Reshaping a minibinder against a DUF4352 protein

A phenylalanine sits in a loop of the target, a DUF4352 domain-containing protein from Bacillota, with hydrophobic neighbours nearby and aspartates and glutamates across much of the remaining site. Facing it is a 92-residue minibinder.

Target sequence: MEIIQHEQQKHNILLTSDYCPNQAMINEFQTIFFTCKLQRIELCEKELKDFIVDDGARFLMLHVTIRNITNEILTMYKDDFMITFDNEGPFEAEDNFGIRNQLPDEYALKPQEEISGCLVFIISSSAKKIMLSYTEYFDDESEGKTYKLKYKIG

Starting binder: MILYNPSYTEEEQEEYEFYRQLRRYGSSNSEKAREKLKSLLGEGFEEQAREILKTPDKKVTLIAPSGFEIVMTRRKFLRIAKVLGIEIPKSN

A model of the two together, with the target as the first chain:
């Protein structure tokens, strides 16, 4: 295992000012079970908590709010959220790094309940575009519609 | 892309890397991902998958070639099987 000393760098990308100033952006999708609103995009170089990425990669943190819009308890799974960057992917949200606001692997939302937290992905340092996606998955193991939010980051 | 934690022992790092590659390639539908995933899971995986999928349990345990056990949702396991082209009967 190679240990590399890194300066931790975090960059926030405002959804309206960094990508398309003074224009409304699509930052929310609604499935038949929940809404997902992307609140903030954050890029973190080299190190996040105790984890280190090699040269050519960086952490992408997507801060979201998810609301159960049904009248039943909804179980959510973090790894149903996928990232695609510059035609690479899709890749699941990363496992927990011990960050306080990282979404759990599995969580239940009561009717109309919200949760806010972040999804962490690892992307190429050279990535220019990202796409967050989610595909509806039903109890009979069939798939429904796929929802997508796309952004330029470079 | 390599992700590591310098506090992990060699065994912990190996298990973590297996789990990361499984997640990374188990959700992609490219031929490269399929080849990587086949290499990662080894020749015994199809038999293991068939046995696991006999029951509708929402949680399943995948056993790596090294013997390392990974608990995951049935949904995630089916995603991996789909990448590998393992035929899974659906209720249709």
């Amino acid at each position: 295992m190679e240990i590399i000393q890194h300066e931790q760098q975090k960059h926030n990308i405002l959804l309206t000012s960094d990508y398309c100033p003074n224009q409304a952006m699509i930052n929310e999708f609604q499935t038949i079970f929940f809404t997902c609103k992307l609140q903030r995009i954050e890029l973190c170089e080299k190190e996040l908590k105790d984890f280190i990425v090699d040269d050519g990669a960086r952490f992408l943190m997507l801060h979201v709010t998810i609301r159960n819009i049904t009248n039943e308890i909804l179980t959510m799974y973090k790894d149903d959220f996928m990232i695609t960057f510059d035609n690479e992917g899709p890749f699941e949200a990363e496992d927990n790094f011990g960050i306080r606001n990282q979404l759990p692997d599995e969580y239940a939302l009561k009717p109309q309940e919200e949760i806010s937290g972040c999804l962490v992905f690892i992307i190429s340092s050279s990535a220019k575009k990202i796409m967050l996606s989610y595909t509806e998955y039903f109890d009979d193991e069939s798939e429904g519609k796929t929802y997508k939010l796309k952004y330029k980051i470079g | 892309m390599i992700l590591y934690n310098p506090s992990y022992t060699e065994e912990e790092q190996e298990e973590y890397e297996f789990y990361r590659q499984l997640r990374r390639y188990g959700s992609s539908n490219s031929e490269k991902a399929r080849e990587k995933l086949k290499s990662l899971l080894g020749e015994g995986f199809e038999e293991q998958a068939r046995e696991i999928l006999k029951t509708p349990d929402k949680k399943v345990t995948l056993i790596a070639p090294s013997g390392f056990e990974i608990v995951m949702t049935r949904r995630k396991f089916l995603r991996i099987a789909k990448v590998l082209g393992i035929e899974i009967p659906k209720s249709n």

All structures here are predicted, and each outcome comes from comparing computed interfaces, not from measurement.

That phenylalanine is target Phe51. The binder's N-terminal loop runs alongside it, helix 1 reaches from there to target residues 90 to 95, and helix 4 presents arginines and lysines to an acidic patch. Each variant carries replacements in the template, the best binder so far, and is compared with it.

What happens when Arg79→Glu reverses a charge on helix 4? The modelled interaction gets weaker. The arginine forms salt bridges with target Asp80 and Glu92, hydrogen-bonds to the backbone of target Asp79 and rests against target Met82. Glutamate does none of this and only grazes target Tyr137, probably because a negative charge is unwelcome among these acids. Arg79 stays.

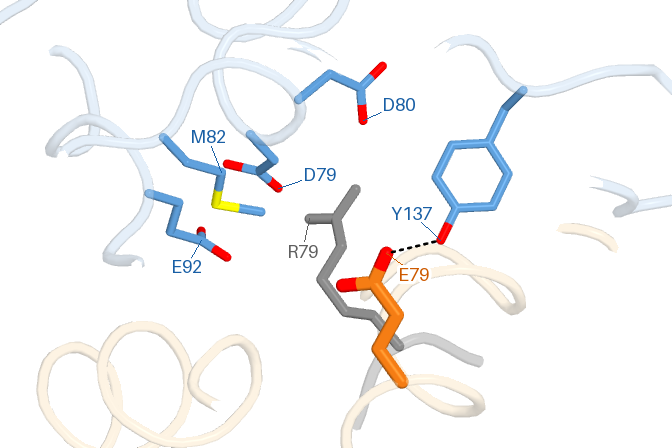
Arg79→Glu, with the old side chain gray, the new one orange, and target Asp79, Asp80, Met82, Glu92 and Tyr137 blue. The close-ups each come from a single predicted structure, whose polar contacts are dashed; the text follows the consensus of the predictions, so the two can differ.

How does Ile2→Met + Arg75→Leu fare? It weakens the modelled interaction and is dropped. Methionine keeps the N-terminal loop's hydrogen bonds and packing with target Asp54. On helix 4, leucine still touches target Tyr137 but gives up target Tyr77 and the salt bridge to target Asp80. The lost charge is the likelier cause, though neither replacement is tested alone.

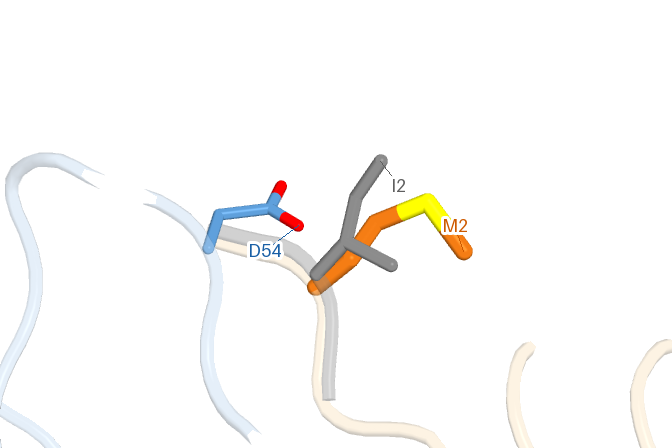
Ile2→Met beside target Asp54.

What comes of Tyr4→Met + Ser28→Leu, both in loops? The modelled interaction is about the same, so the template stands. Methionine preserves the backbone hydrogen bond to target Ile52 but not the tyrosine's packing against it. Leucine settles against target Gly89, Pro90 and Phe91, where serine makes little contact. A loss and a gain may be cancelling.

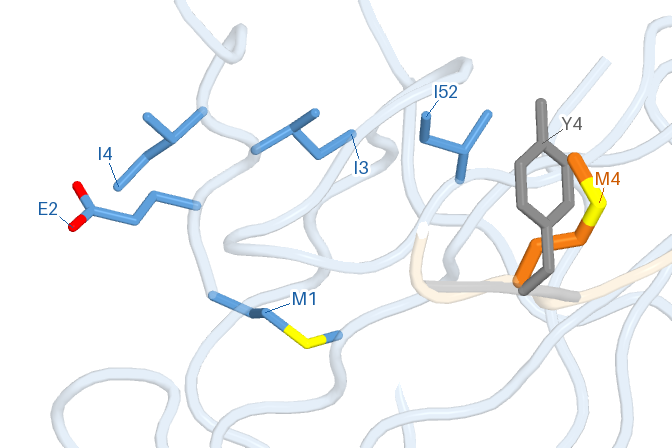
Tyr4→Met with target Ile52 and the target's N-terminal residues.

Does Leu3→Ile + Ser27→Gly make a difference? The modelled interaction hardly moves, and neither replacement is kept. Isoleucine retains the loop's hydrophobic contacts with target Phe51, Phe59, Phe97 and Ile122, and adds target Val53. On helix 1, glycine loses serine's hydrogen bond to the backbone of target Pro90 and only brushes target Met82 and Glu92. These effects could offset each other, or both be small.

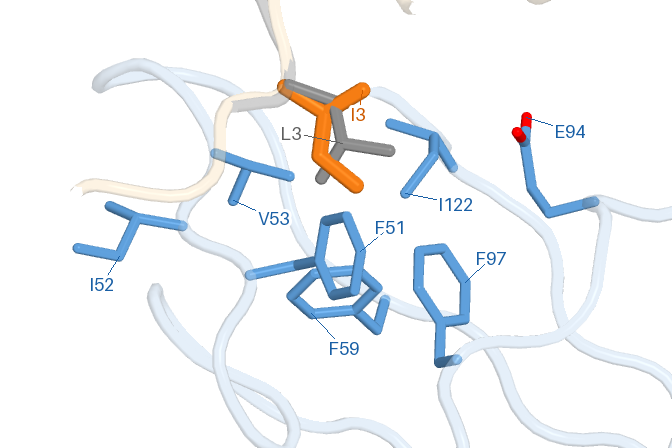
Leu3→Ile among target Phe51, Val53, Phe59, Phe97 and Ile122.

What if Arg23→Asn + Arg24→Thr removes two charges from helix 1? The modelled interaction gets much stronger, and this variant becomes the template. Arg23 forms a salt bridge with target Glu92 and contacts target Ala93, Glu94 and Asp95, whereas asparagine simply lies against that Glu92. Threonine, like the arginine before it, touches target Phe91, and binder Lys76 gains packing with target Glu92. Shorter side chains may fit more comfortably here, but the contacts do not explain so large a gain.

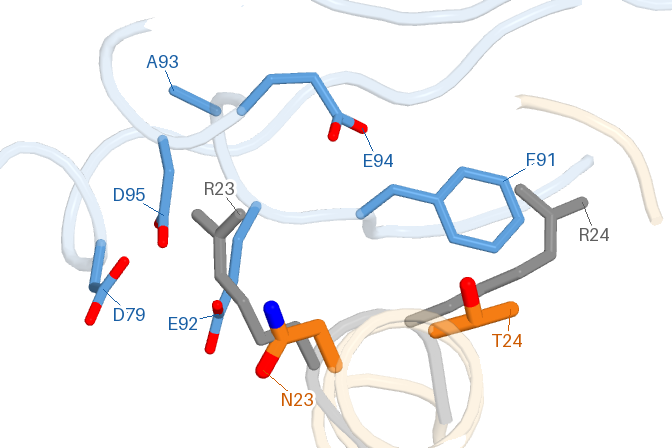
Arg23→Asn + Arg24→Thr facing target Asp79 and the stretch from target Phe91 to Asp95.

How does the N-terminal loop respond to Asn5→Leu? The result is a much weaker modelled interaction, so Asn5 remains. Asparagine touches target Asp50 and Phe51, leucine only the latter. Binder Tyr8 and Tyr16 also lose target Phe51, and binder Pro6 loses target Ile52, suggesting that asparagine helps arrange its neighbours around the target loop.

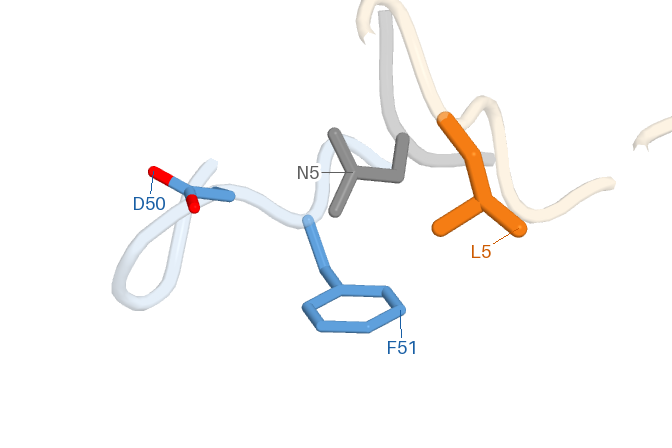
Asn5→Leu next to target Asp50 and Phe51.

Where does Tyr4→Glu + Thr24→Tyr lead? The modelled interaction becomes far weaker, and the pair is discarded. Glutamate holds the backbone hydrogen bond to target Ile52 without packing against it. The new tyrosine touches target Phe91 as threonine does, while binder Leu3 loses target Phe97. This variant alone cannot divide the cost between its replacements.

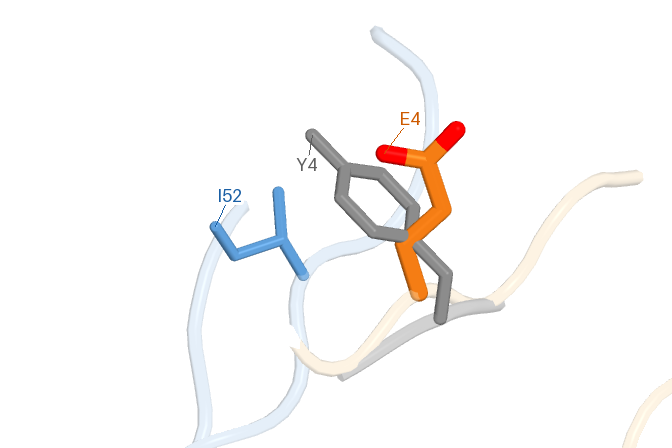
Tyr4→Glu beside target Ile52.

What is the effect of Tyr8→Met + Arg74→Lys? It greatly weakens the modelled interaction and is not carried forward. Methionine still meets target Phe51 from the loop. On helix 4, lysine loses arginine's packing and salt bridge with target Glu141, although binder Lys58 and Arg75 now pair with that acid. The missing aromatic ring, the shorter reach of lysine, or both could be responsible.

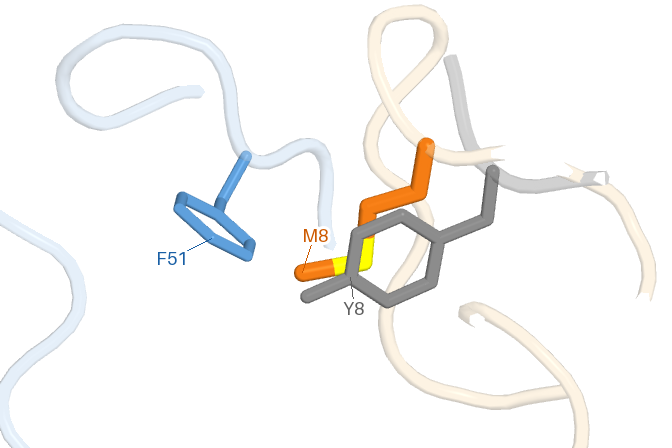
Tyr8→Met against target Phe51.

What happens when Asn23→Arg restores the original residue while Thr24 stays? The modelled interaction gets weaker, so the template keeps asparagine. Arginine makes salt bridges with target Glu92 and Glu94 and hydrogen bonds to the target backbone, but also comes close to the positive charge of target Lys78. That repulsion, or the cost of confining a long side chain, may outweigh the added bonds.

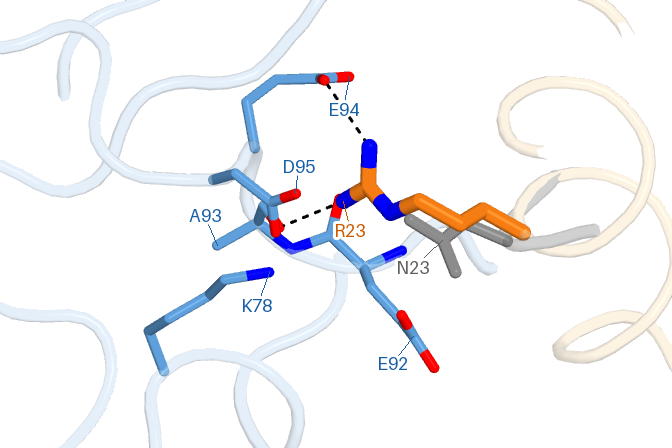
Asn23→Arg near target Lys78, Glu92, Ala93, Glu94 and Asp95.

How does helix 1 take Tyr16→Ala + Arg20→Asp? A far weaker modelled interaction follows, and the template is unchanged. Alanine loses the tyrosine's contact with target Phe51, and aspartate puts a negative charge beside target Glu94 in place of a salt bridge. The N-terminal loop also loses contacts with target Ile52 and Asp54. Either replacement could plausibly do harm.

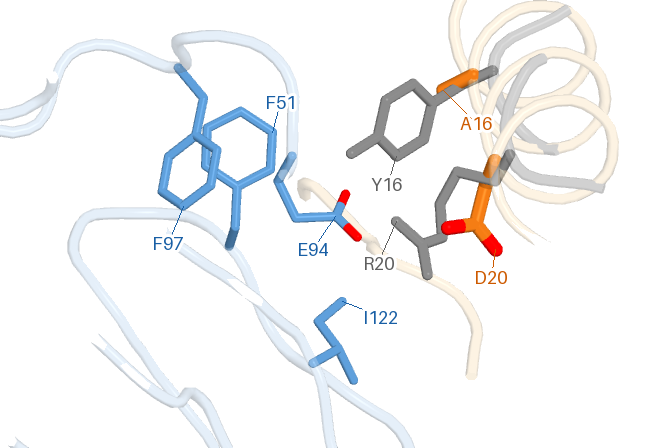
Tyr16→Ala + Arg20→Asp with target Phe51, Glu94, Phe97 and Ile122.

What does Tyr4→Glu do by itself? The modelled interaction gets much weaker, so Tyr4 stays. The backbone hydrogen bond to target Ile52 survives, but the packing goes. Methionine loses that packing too, in a paired variant with no net cost, so glutamate's charge near an acidic surface may add to the penalty.

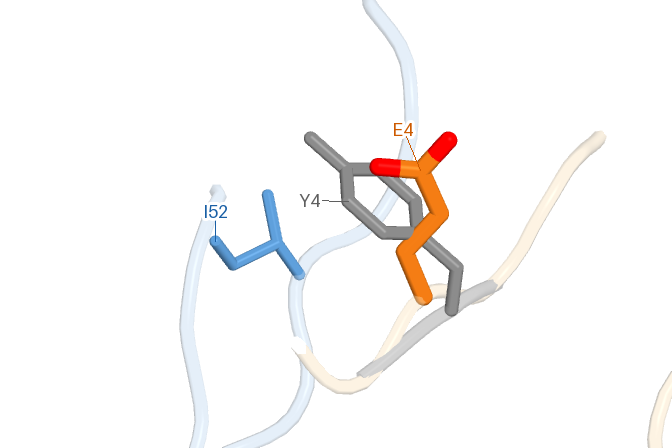
Tyr4→Glu as a single replacement beside target Ile52.

And what of Asn5→Trp + Thr24→Met? This pair leaves the modelled interaction much weaker and is set aside. Tryptophan loses target Phe51 and only skims target Asp50, while binder Leu3 parts from target Phe97. Methionine maintains the contact with target Phe91. A bulky ring disturbing the loop is the likelier explanation, though methionine may contribute.

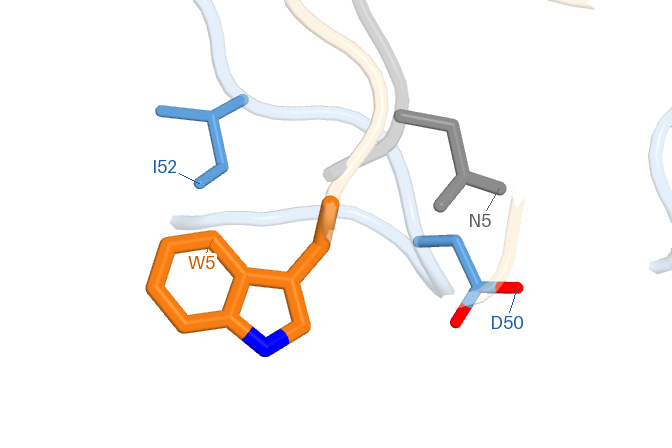
Asn5→Trp near target Asp50 and Ile52, with the old binder laid onto the new pose.

How does Thr24→Tyr behave alone? The modelled interaction is weaker, though the drop is smaller than when Tyr4→Glu accompanies it. Both threonine and tyrosine lie against target Phe91, so the contacts offer no explanation. Threonine is retained.

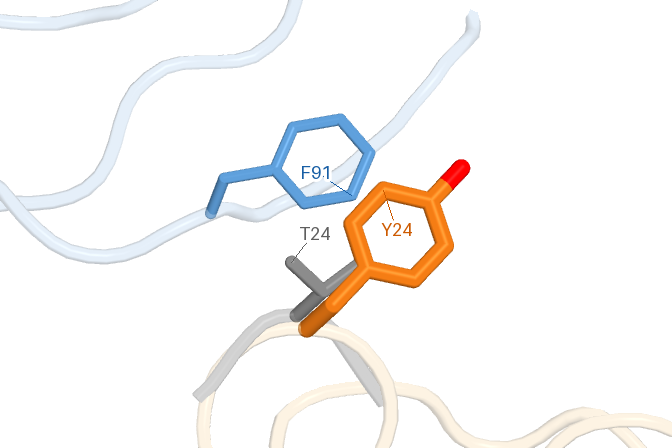
Thr24→Tyr against target Phe91.

What follows from Tyr4→Ile + Ser27→Phe? The modelled interaction gets far weaker, and the template stands. In the template, Tyr4 holds target Ile52, while Ser27 touches target Met82 and hydrogen-bonds to the backbone of target Pro90. The variant cannot be placed reliably on the target, so its contacts are unknown. Phenylalanine may be too large for serine's position, but that is conjecture.

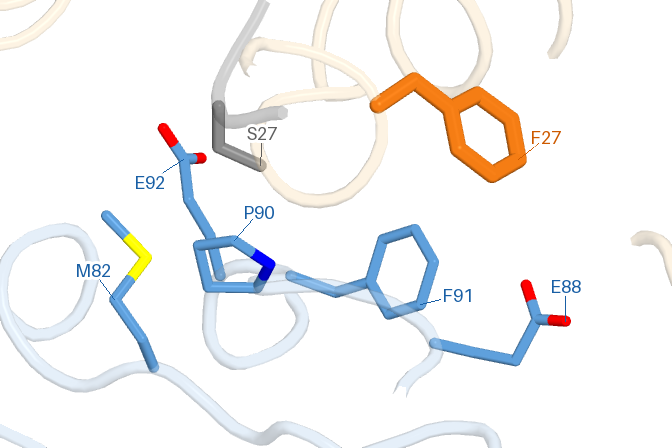
Ser27→Phe near target Met82, Pro90, Phe91 and Glu92, with the variant laid onto the template's pose.

What does Pro56→Lys do in a binder loop? It makes the modelled interaction stronger and joins the template. Proline has no lasting contact with the target, whereas lysine forms a salt bridge with target Glu141. Binder Arg75 also gains a salt bridge with target Glu143 and a hydrogen bond to the backbone of target Thr135. The added charge probably suits this acidic edge, and removing proline may let the loop adjust.

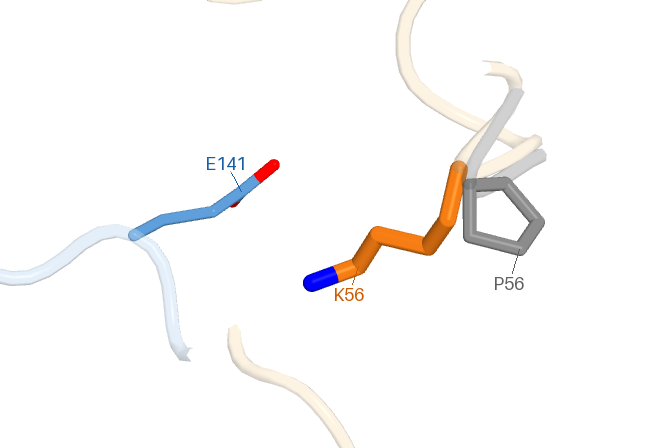
Pro56→Lys beside target Glu141.

How does the smaller polar side chain of Asn5→Ser fare? The modelled interaction turns much weaker, and asparagine stays. Serine still touches target Phe51 and trades packing against target Asp50 for a hydrogen bond to its backbone. Binder Leu3 loses target Val53 while binder Met1 gains contacts, hinting at a shifted loop, but these changes do not readily account for the size of the loss.

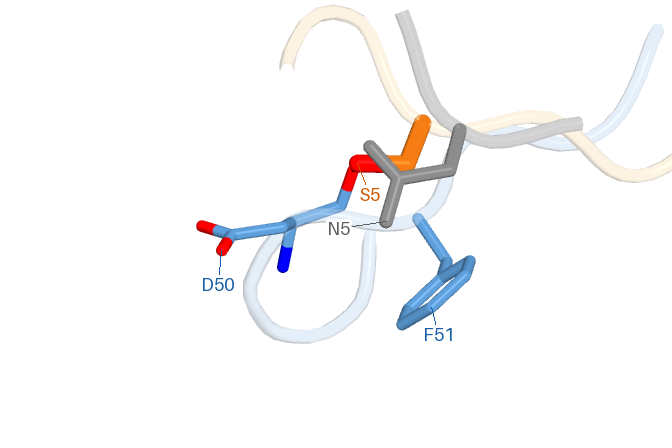
Asn5→Ser next to target Asp50 and Phe51.

The best design overall carries Arg23→Asn + Arg24→Thr + Pro56→Lys. Its modelled interaction is much stronger than that of the starting binder, and its interface is predicted with confidence.

Final binder: MILYNPSYTEEEQEEYEFYRQLNTYGSSNSEKAREKLKSLLGEGFEEQAREILKTKDKKVTLIAPSGFEIVMTRRKFLRIAKVLGIEIPKSN

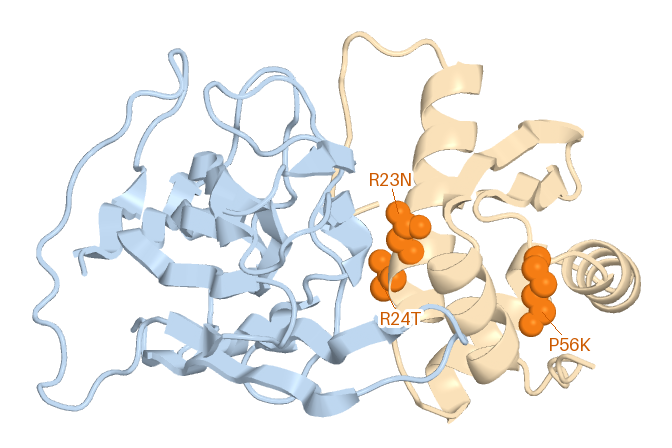
The final complex, with the target pale blue, the binder pale orange and the side chains that differ from the start as orange spheres.

Around target Phe51, the predictions favor a closely fitted N-terminal loop. Binder positions 2 and 4 pair their backbones with target Asp54 and Ile52, while binder Leu3, Asn5, Tyr8 and Tyr16 surround the phenylalanine. Position 5 prefers asparagine to leucine or serine, and probably to tryptophan. Position 4 prefers tyrosine to glutamate. The case for the tyrosines at 8 and 16 rests on paired replacements and is less certain.

Along helix 1, the predictions favor compact, neutral side chains, with asparagine over arginine at 23 and threonine over tyrosine at 24. Binder Ser27 probably needs to stay small, and Arg20 supplies a partner for target Glu94.

At the acidic patch they favor positive charge, most clearly binder Arg79 facing target Asp80 and Glu92 and binder Lys56 facing target Glu141, with binder Arg74, Arg75 and Lys76 adding salt bridges. They argue against placing acids beside the target's acids, and against adding arginine merely because the surface is negative, since at binder position 23 the neutral residue with fewer contacts gives the stronger modelled interaction.